Designing an antibody against a DUF905 protein

The target is a DUF905 domain-containing protein from Enterobacterales.

Target sequence: MHTEPALSLPDGPFTRHQATSLTELYKNVAIEDDQGTHFRLVVRYNGTMVWRAWNFEPEAGRLLNCYITSYGIRKP

Starting antibody Fv, with heavy (HC) and light (LC) chains each numbered sequentially: VH: QVQLVQSGAEVKKPGASVKVSCKASGYTLALNKIHWVRQAPGQGLEWIGEFVIIINYTNYNEKFKSKATMTVDTSTNTAYMELSSLRSEDTAVYYCASKVFIEWNGIEDYWGQGTLVTVSS VL: DIQMTQSPSSLSASVGDRVTITCSASSSIFDVYWYQQKPGKAPKLLIYDNTNLQSGVPSRFSGSGSGTDYTFTISSLQPEDIATYYCQQVRTSYTTFGQGTKVEIK

The two are predicted to dock like this:
Amino acid sequence: MHTEPALSLPDGPFTRHQATSLTELYKNVAIEDDQGTHFRLVVRYNGTMVWRAWNFEPEAGRLLNCYITSYGIRKP
Amino acid sequence: QVQLVQSGAEVKKPGASVKVSCKASGYTLALNKIHWVRQAPGQGLEWIGEFVIIINYTNYNEKFKSKATMTVDTSTNTAYMELSSLRSEDTAVYYCASKVFIEWNGIEDYWGQGTLVTVSS
Amino acid sequence: DIQMTQSPSSLSASVGDRVTITCSASSSIFDVYWYQQKPGKAPKLLIYDNTNLQSGVPSRFSGSGSGTDYTFTISSLQPEDIATYYCQQVRTSYTTFGQGTKVEIK
């Protein structure tokens, strides 16, 4: 019996590929402030930004995962 | 209008504890984070820590990890900071603050009025 | 830990003067906020994310910089601008204030 793995970021810094995968899955998750080697992943809900983090920050993935779990809206 | 209203001034003896409250009105703390900042007399601003309410996550400035304890009561929309083992160097004004992001690039920045904690023998 | 060093610690200028305050970080940072604090009051946010002017803040205030060096400018000092100004670096899990710059009128 298979369970589908949850898409999540590593607990710390994350890659563009990992971020892009999440933006394709959730309609309220986006890459912003993209400067090439560094960028932010942003979570919005009801027009309000609820969280953002740079791809290089310690704890970035862990906190983003929490907000995506709580606020993420899957694309159809 | 959004307000952060803090509890009144306190005078404490060395070794005592104090608990400062910060009640929010006009917005819900549960969707935001709150942080605490202190300012000793004649000194600059010093970040104590933050509480990210939705995930029950506290993050302290290393200097304050053994001094401060932050909590939030979402049912009363009130944040608390307890300071333990007070010393005279803990005499300061303590602020709560919260930033609320609004659509896309906007931000609102709210500060409490400050709470003076005086530690003297 | 990232340390923020403001310069100068204090300054005195005439009404109409251009005032410049710098903030240097011990390593590269990306998000700098600038605050104004008047005696007996809580700090007030003026500039967020390096260059963005907060709503209701006069256009004589501006911010610039990147990497480790950031600048806050008052293009034409007014009497109501007497205050102490602070820079702040902001990260997801850590934030640091500069030590402040006291601005006075001659």

All structures here are computed, and the effect of each replacement is inferred from those models rather than measured.

The first round combines HC L31F, HC F101Y and LC D31E. How does the starting design respond?

Prediction: Affinity is expected to fall sharply. In the starting design, HC L31 rests against target Y71, HC F101 lies on target M49 and R52, and LC D31 forms a salt bridge with target R40 and a hydrogen bond to target W54. The variant cannot be placed reliably, so the cause is unclear, and the starting sequence remains the working design.

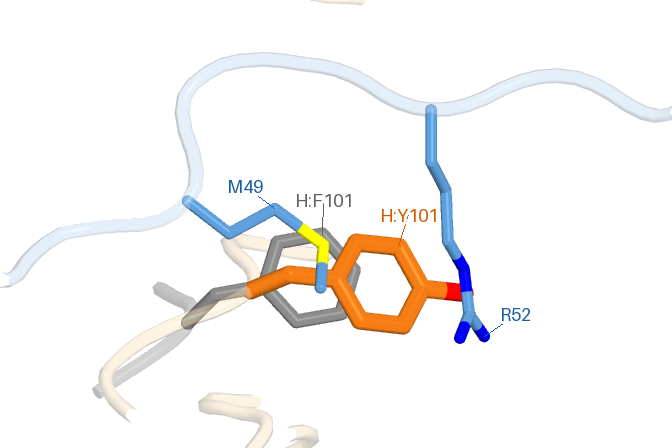
HC F101Y beside target M49 and R52, with the old side chain gray, the new one orange and target residues blue. Only one of the repeated predictions is pictured each time, with dashes for its possible hydrogen bonds; some don't hold up in repeat predictions, and the text doesn't count them.

What happens with HC K33Q, HC I102G and HC W104D?

Prediction: The trio is predicted to diminish binding and is dropped. Originally, HC K33 leans on target W51, HC W104 lies against target R44, and HC I102 grazes target G47. Shrinking the CDR-H3 side chains may remove useful packing surface, but there is no dependable model of the variant to confirm this.

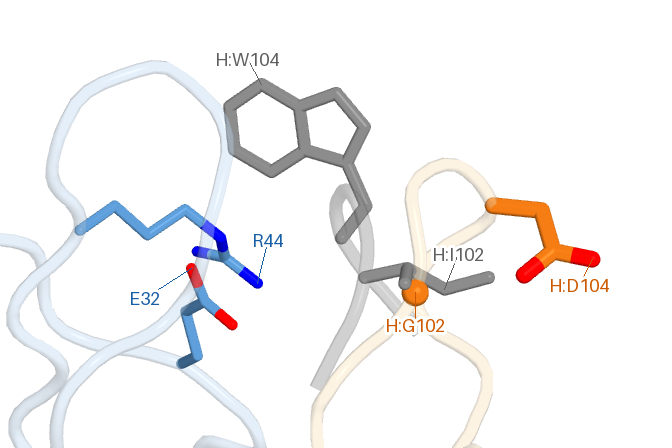
HC W104D and HC I102G near target E32 and R44, with the variant overlaid on the earlier pose.

What does HC L31F do alone?

Prediction: It is predicted to be harmless, without enough benefit to be kept. The phenylalanine only brushes target Y71, where leucine packed, and HC E103 loses its packing on target G47. This suggests that the first round's loss involved the other replacements.

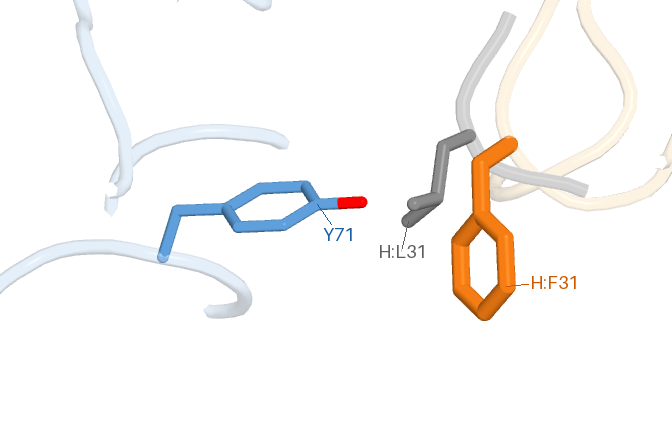
HC L31F beside target Y71.

How does LC D49V, in CDR-L2, fare?

Prediction: The variant is expected to be a weaker binder. The aspartate forms salt bridges with target R40 and R52, which valine hardly reaches. New packing between LC R91 and target E57 does not compensate. This positively charged patch appears to need an acidic partner, and LC D49 stays.

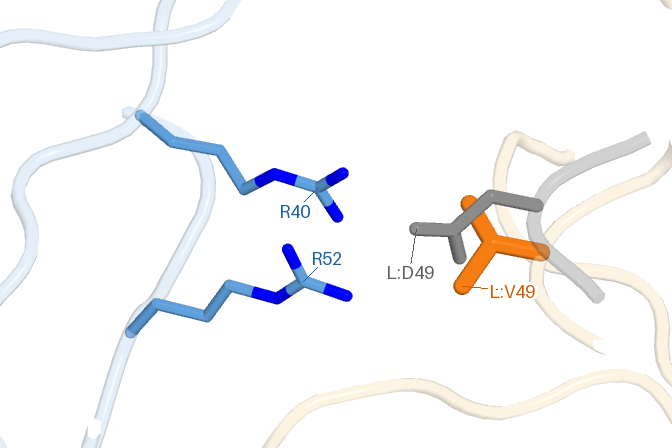
LC D49V with target R40 and R52.

What follows from HC I55L, HC F101M and LC S93D?

Prediction: Modelled affinity falls, and the set is discarded. HC I55 had packed on target C66 and HC F101 on target M49 and R52, while LC S93 had no lasting contact. Flexible methionine may cover the target's strands less well than a flat ring, though the variant's position is too uncertain to single out any replacement.

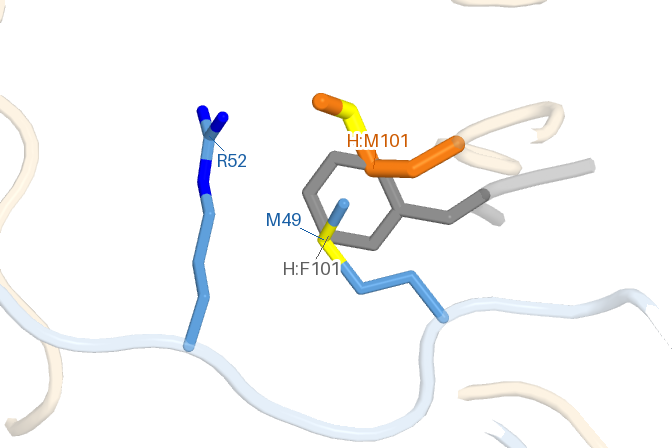
HC F101M with target M49 and R52.

And HC K33Y with HC I55E and HC I102E?

Prediction: These are predicted to destabilize the complex severely, so the working design stands. No trustworthy pose emerges. The original side chains meet target W51, C66 and, faintly, G47, respectively. Putting glutamate against the uncharged C66 patch could carry a cost for shedding water, but that is only one possible cause.

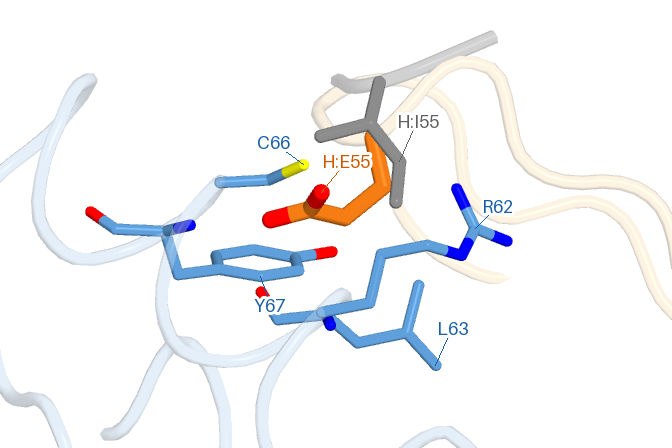
HC I55E near target R62, L63, C66 and Y67, with the variant overlaid on the earlier pose.

What is the effect of HC V52H, in CDR-H2?

Prediction: Computed affinity rises, and this becomes the working design. Valine packed against target W51 and Y67. Histidine keeps the W51 contact and hydrogen-bonds to Y67, so a ring with polar nitrogens seems well suited to the space between these aromatic residues. HC Y57 also gains a hydrogen bond to target R62, although HC E103 stops packing on target G47.

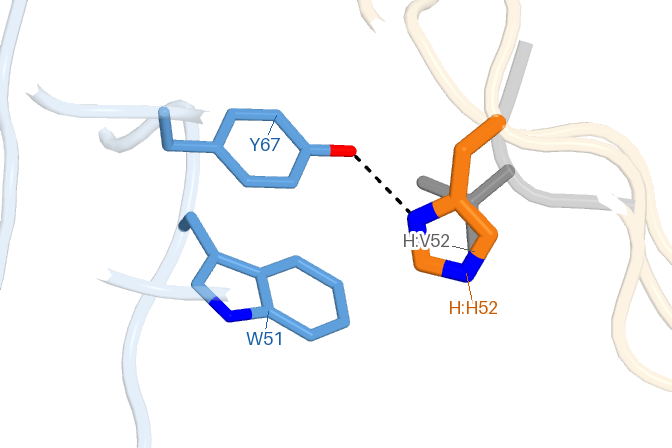
HC V52H with target W51 and Y67.

Does HC F101W, in CDR-H3, make a difference?

Prediction: Expected binding is essentially unchanged, and phenylalanine stays. Tryptophan covers the same target residues, M49 and R52, but the backbone hydrogen bond that HC F101 now makes with target M49 disappears. The site evidently has room for a larger ring, with no net gain here.

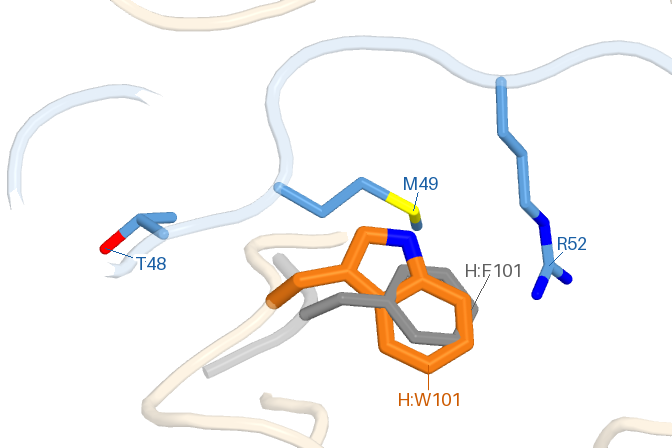
HC F101W with target T48, M49 and R52.

The next round brings HC L29Y, HC N32W and HC I55M. What results?

Prediction: The variant is expected to be a much weaker binder and is set aside. HC Y29 loses the leucine's faint contact with target Y71. HC W32 packs on target V50 and W51, whereas asparagine skimmed target Y67 and Y71. HC M55 meets target C66 and Y67 just as isoleucine did. These contacts do not explain so large a loss; the added bulk may strain CDR-H1.

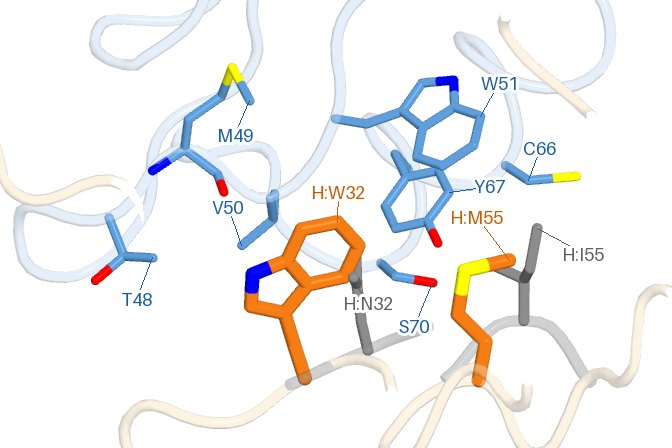
HC N32W and HC I55M near target V50, W51, C66 and Y67.

What about HC K33R, HC F101W and LC R91S together?

Prediction: The combination is predicted to boost binding, and all three enter the working design. HC R33 retains the lysine's packing on target W51 and adds a hydrogen bond to the backbone of target V50. HC W101 again covers target M49 and R52 without the backbone bond. LC S91 grazes target E57, where arginine grazed both F56 and E57. Since HC F101W was neutral alone, the new bond from HC R33 is a plausible contributor, though it is not tested separately.

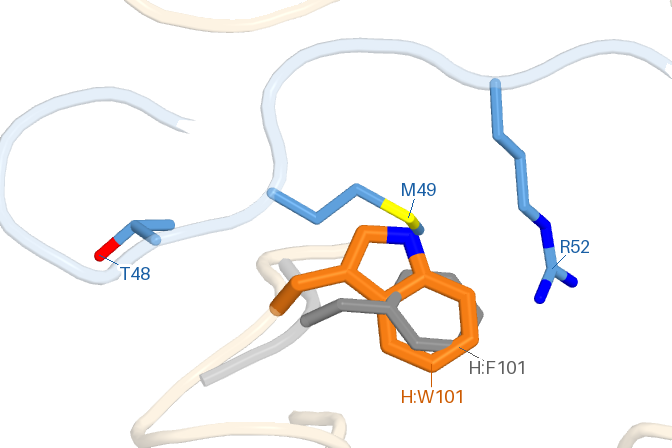
HC F101W with target T48, M49 and R52.

How does the design take LC T95Y, in CDR-L3?

Prediction: This replacement is predicted to be very harmful and is not kept. Threonine has no stable contact with the target, and tyrosine merely brushes target W51, so the contacts leave the loss unexplained. Perhaps the large ring disturbs the loop carrying LC T92, which hydrogen-bonds to target E57.

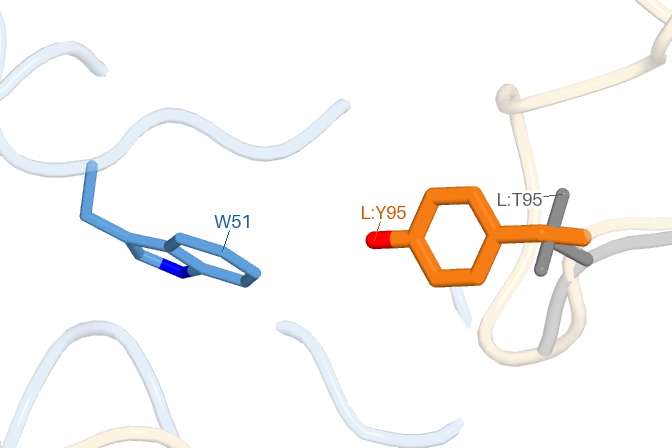
LC T95Y near target W51.

What comes of HC I54V, HC I102G and LC Y94S?

Prediction: They are predicted to stabilize the complex and are carried forward. HC V54 packs on target Y71 as isoleucine did, HC G102 comes just within reach of target G47, and LC position 94 stays clear of the target. The clearer changes lie elsewhere: HC W101 gains the backbone hydrogen bond to target M49, and LC D49 regains its salt bridge with target R40. Smaller side chains may let the loops settle better, but the credit belongs to the set.

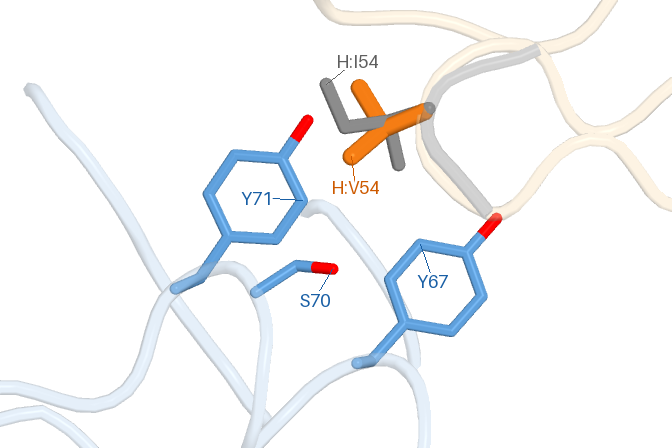
HC I54V with target Y67, S70 and Y71.

Where do HC V100Y, LC F30H and LC D31E lead?

Prediction: Computed affinity falls, leaving the working design as it was. HC Y100 loses the valine's slight contact with target T48. LC H30 keeps target W54 and F56 but misses H38, which phenylalanine also covered. LC E31 bridges target R40 and R52 but gives up the aspartate's hydrogen bond to W54. LC S93 gains contact with target E59, while HC W101 loses its backbone bond. Better charge pairing apparently cannot offset the poorer fit.

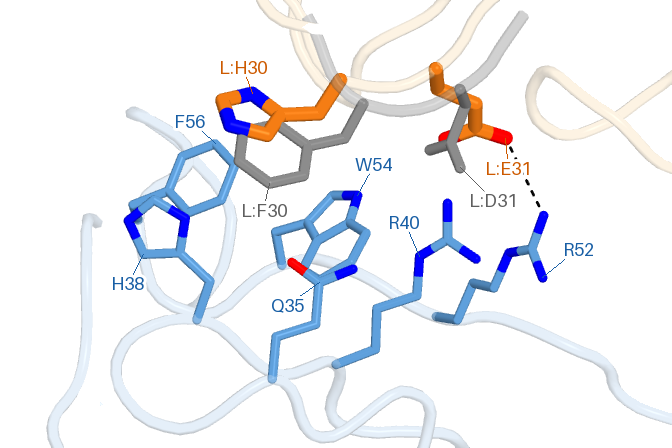
LC F30H and LC D31E with target H38, R40, R52, W54 and F56.

What if the light chain receives LC F30D, LC D49Y and LC T92R?

Prediction: Expected binding drops steeply, and none is kept. The variant has no convincing pose. It gives up the LC F30 ring against target H38, W54 and F56, the LC D49 charge facing target R40 and R52, and the compact LC T92 against target W51, A53 and E57. Any of these losses could matter.

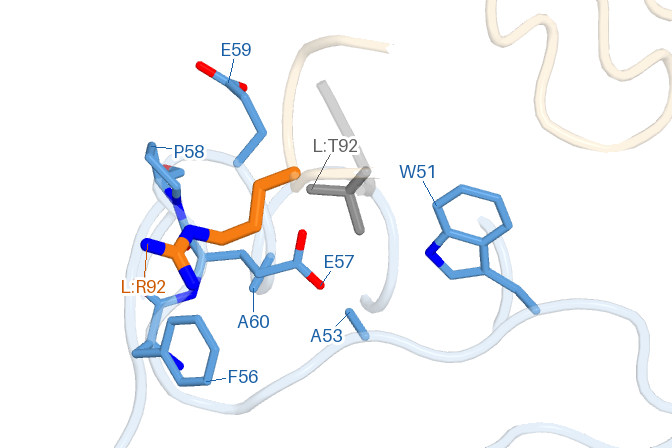
LC T92R near target W51, A53, F56 and E57, with the variant overlaid on the earlier pose.

How does HC Y57R, in CDR-H2, turn out?

Prediction: It is predicted to destabilize the complex, so tyrosine remains. HC Y57 hydrogen-bonds to target R62 and packs on R62 and L63. Arginine instead forms a salt bridge with target E59, but brings its positive charge close to R62. HC L29 and HC V54 gain packing, while HC I55 loses target Y67 and LC D49 loses target R40. Repulsion and lost contacts probably outweigh the new bridge.

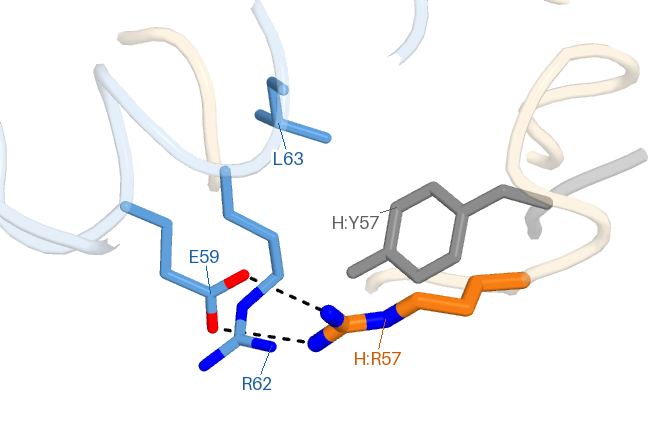
HC Y57R with target E59, R62 and L63.

What do LC F30Y, LC Y33W and LC T92H do as a group?

Prediction: They are expected to make a weaker binder and are left behind. LC Y30 keeps the phenylalanine's packing and adds a hydrogen bond to target H38. LC W33, like tyrosine, scarcely meets target R52. LC H92 reaches target E59 and L63 and keeps the backbone bond to E57, but loses the threonine's side-chain bond to E57 and its packing on A53. HC W101 also loses its backbone bond. The lost hydrogen bonds may count for more than the wider contact.

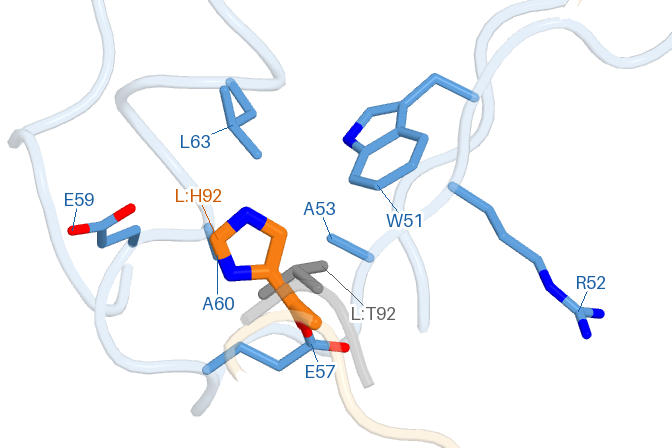
LC T92H with target W51, A53, E57, E59 and L63.

Does LC T51S, in CDR-L2, matter?

Prediction: It is predicted to be neutral and is not adopted. Neither side chain makes sustained contact with the target. The bond between HC W101 and target M49 disappears here too, suggesting that its loss alone need not be costly.

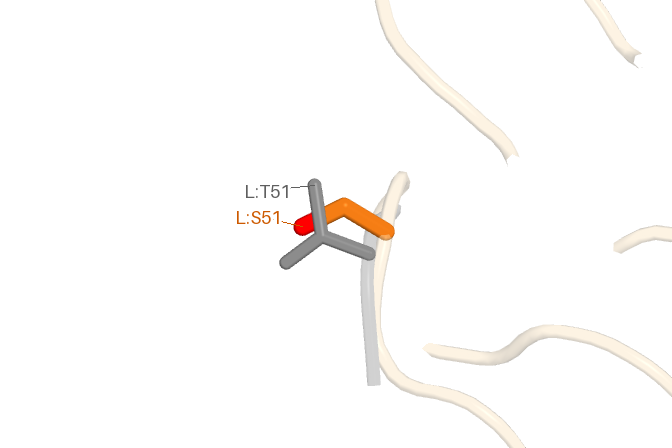
LC T51S, with no target residue close enough to be drawn.

What is the effect of HC A30R, in CDR-H1?

Prediction: The replacement is predicted to be helpful and joins the working design. Alanine only skimmed target Y71, whereas arginine packs on target T48. HC V100 now packs on T48 too, although LC D49 loses its bridge to target R40. Arginine forms no salt bridge, so its reach seems more relevant than its charge.

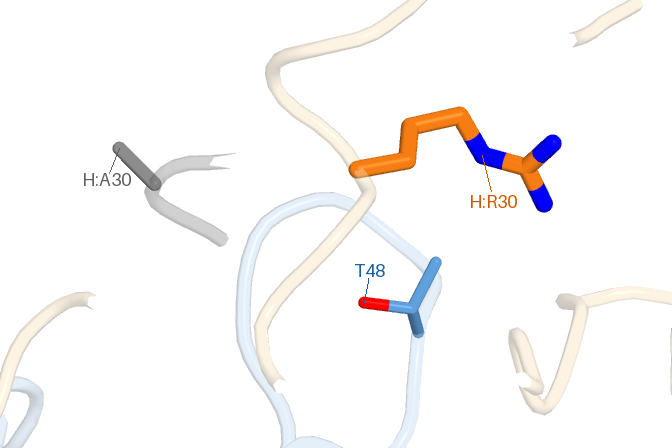
HC A30R beside target T48, with the earlier binder overlaid on the new pose.

This last working design is the best overall, with a confidently modelled interface and much stronger predicted binding than the start. It carries HC A30R, K33R, V52H, I54V, F101W and I102G, plus LC R91S and Y94S.

Final sequence: VH: QVQLVQSGAEVKKPGASVKVSCKASGYTLRLNRIHWVRQAPGQGLEWIGEFHIVINYTNYNEKFKSKATMTVDTSTNTAYMELSSLRSEDTAVYYCASKVWGEWNGIEDYWGQGTLVTVSS VL: DIQMTQSPSSLSASVGDRVTITCSASSSIFDVYWYQQKPGKAPKLLIYDNTNLQSGVPSRFSGSGSGTDYTFTISSLQPEDIATYYCQQVSTSSTTFGQGTKVEIK

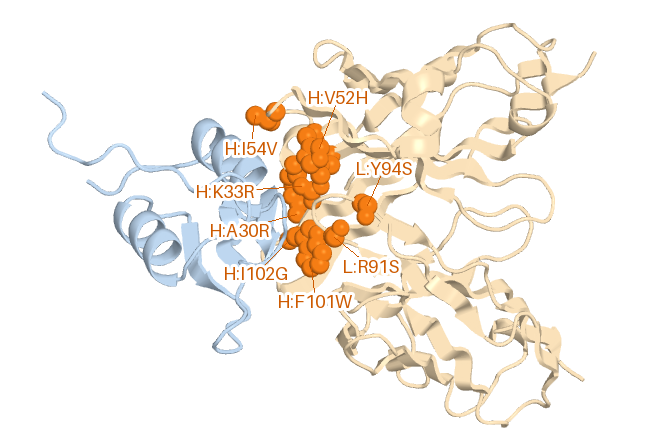
The whole final complex, with the target pale blue, the binder pale orange and side chains that differ from the start as orange spheres.

The predictions favor a binder that combines packing with hydrogen bonds along target G47 to W51. That means a long side chain at HC 30 to reach target T48, arginine at HC 33 for target V50 and W51, and phenylalanine or tryptophan at HC 101 over target M49 and R52, with the backbone of HC E103 bonding to target G47. Toward the target's helix, they favor histidine at HC 52 for Y67, branched hydrophobic residues at HC 54 and 55 for Y71, C66 and Y67, and tyrosine at HC 57 for L63.

On the light chain, the models prefer phenylalanine at LC 30 against target H38, W54 and F56, aspartates at LC 31 and 49 facing target R40 and R52, and threonine at LC 92 bonding to target E57. They disfavor removing the charge at LC 49, placing arginine at HC 57 beside target R62, and putting a bulky ring at LC 95. Preferences drawn from combined replacements remain less certain than those tested alone.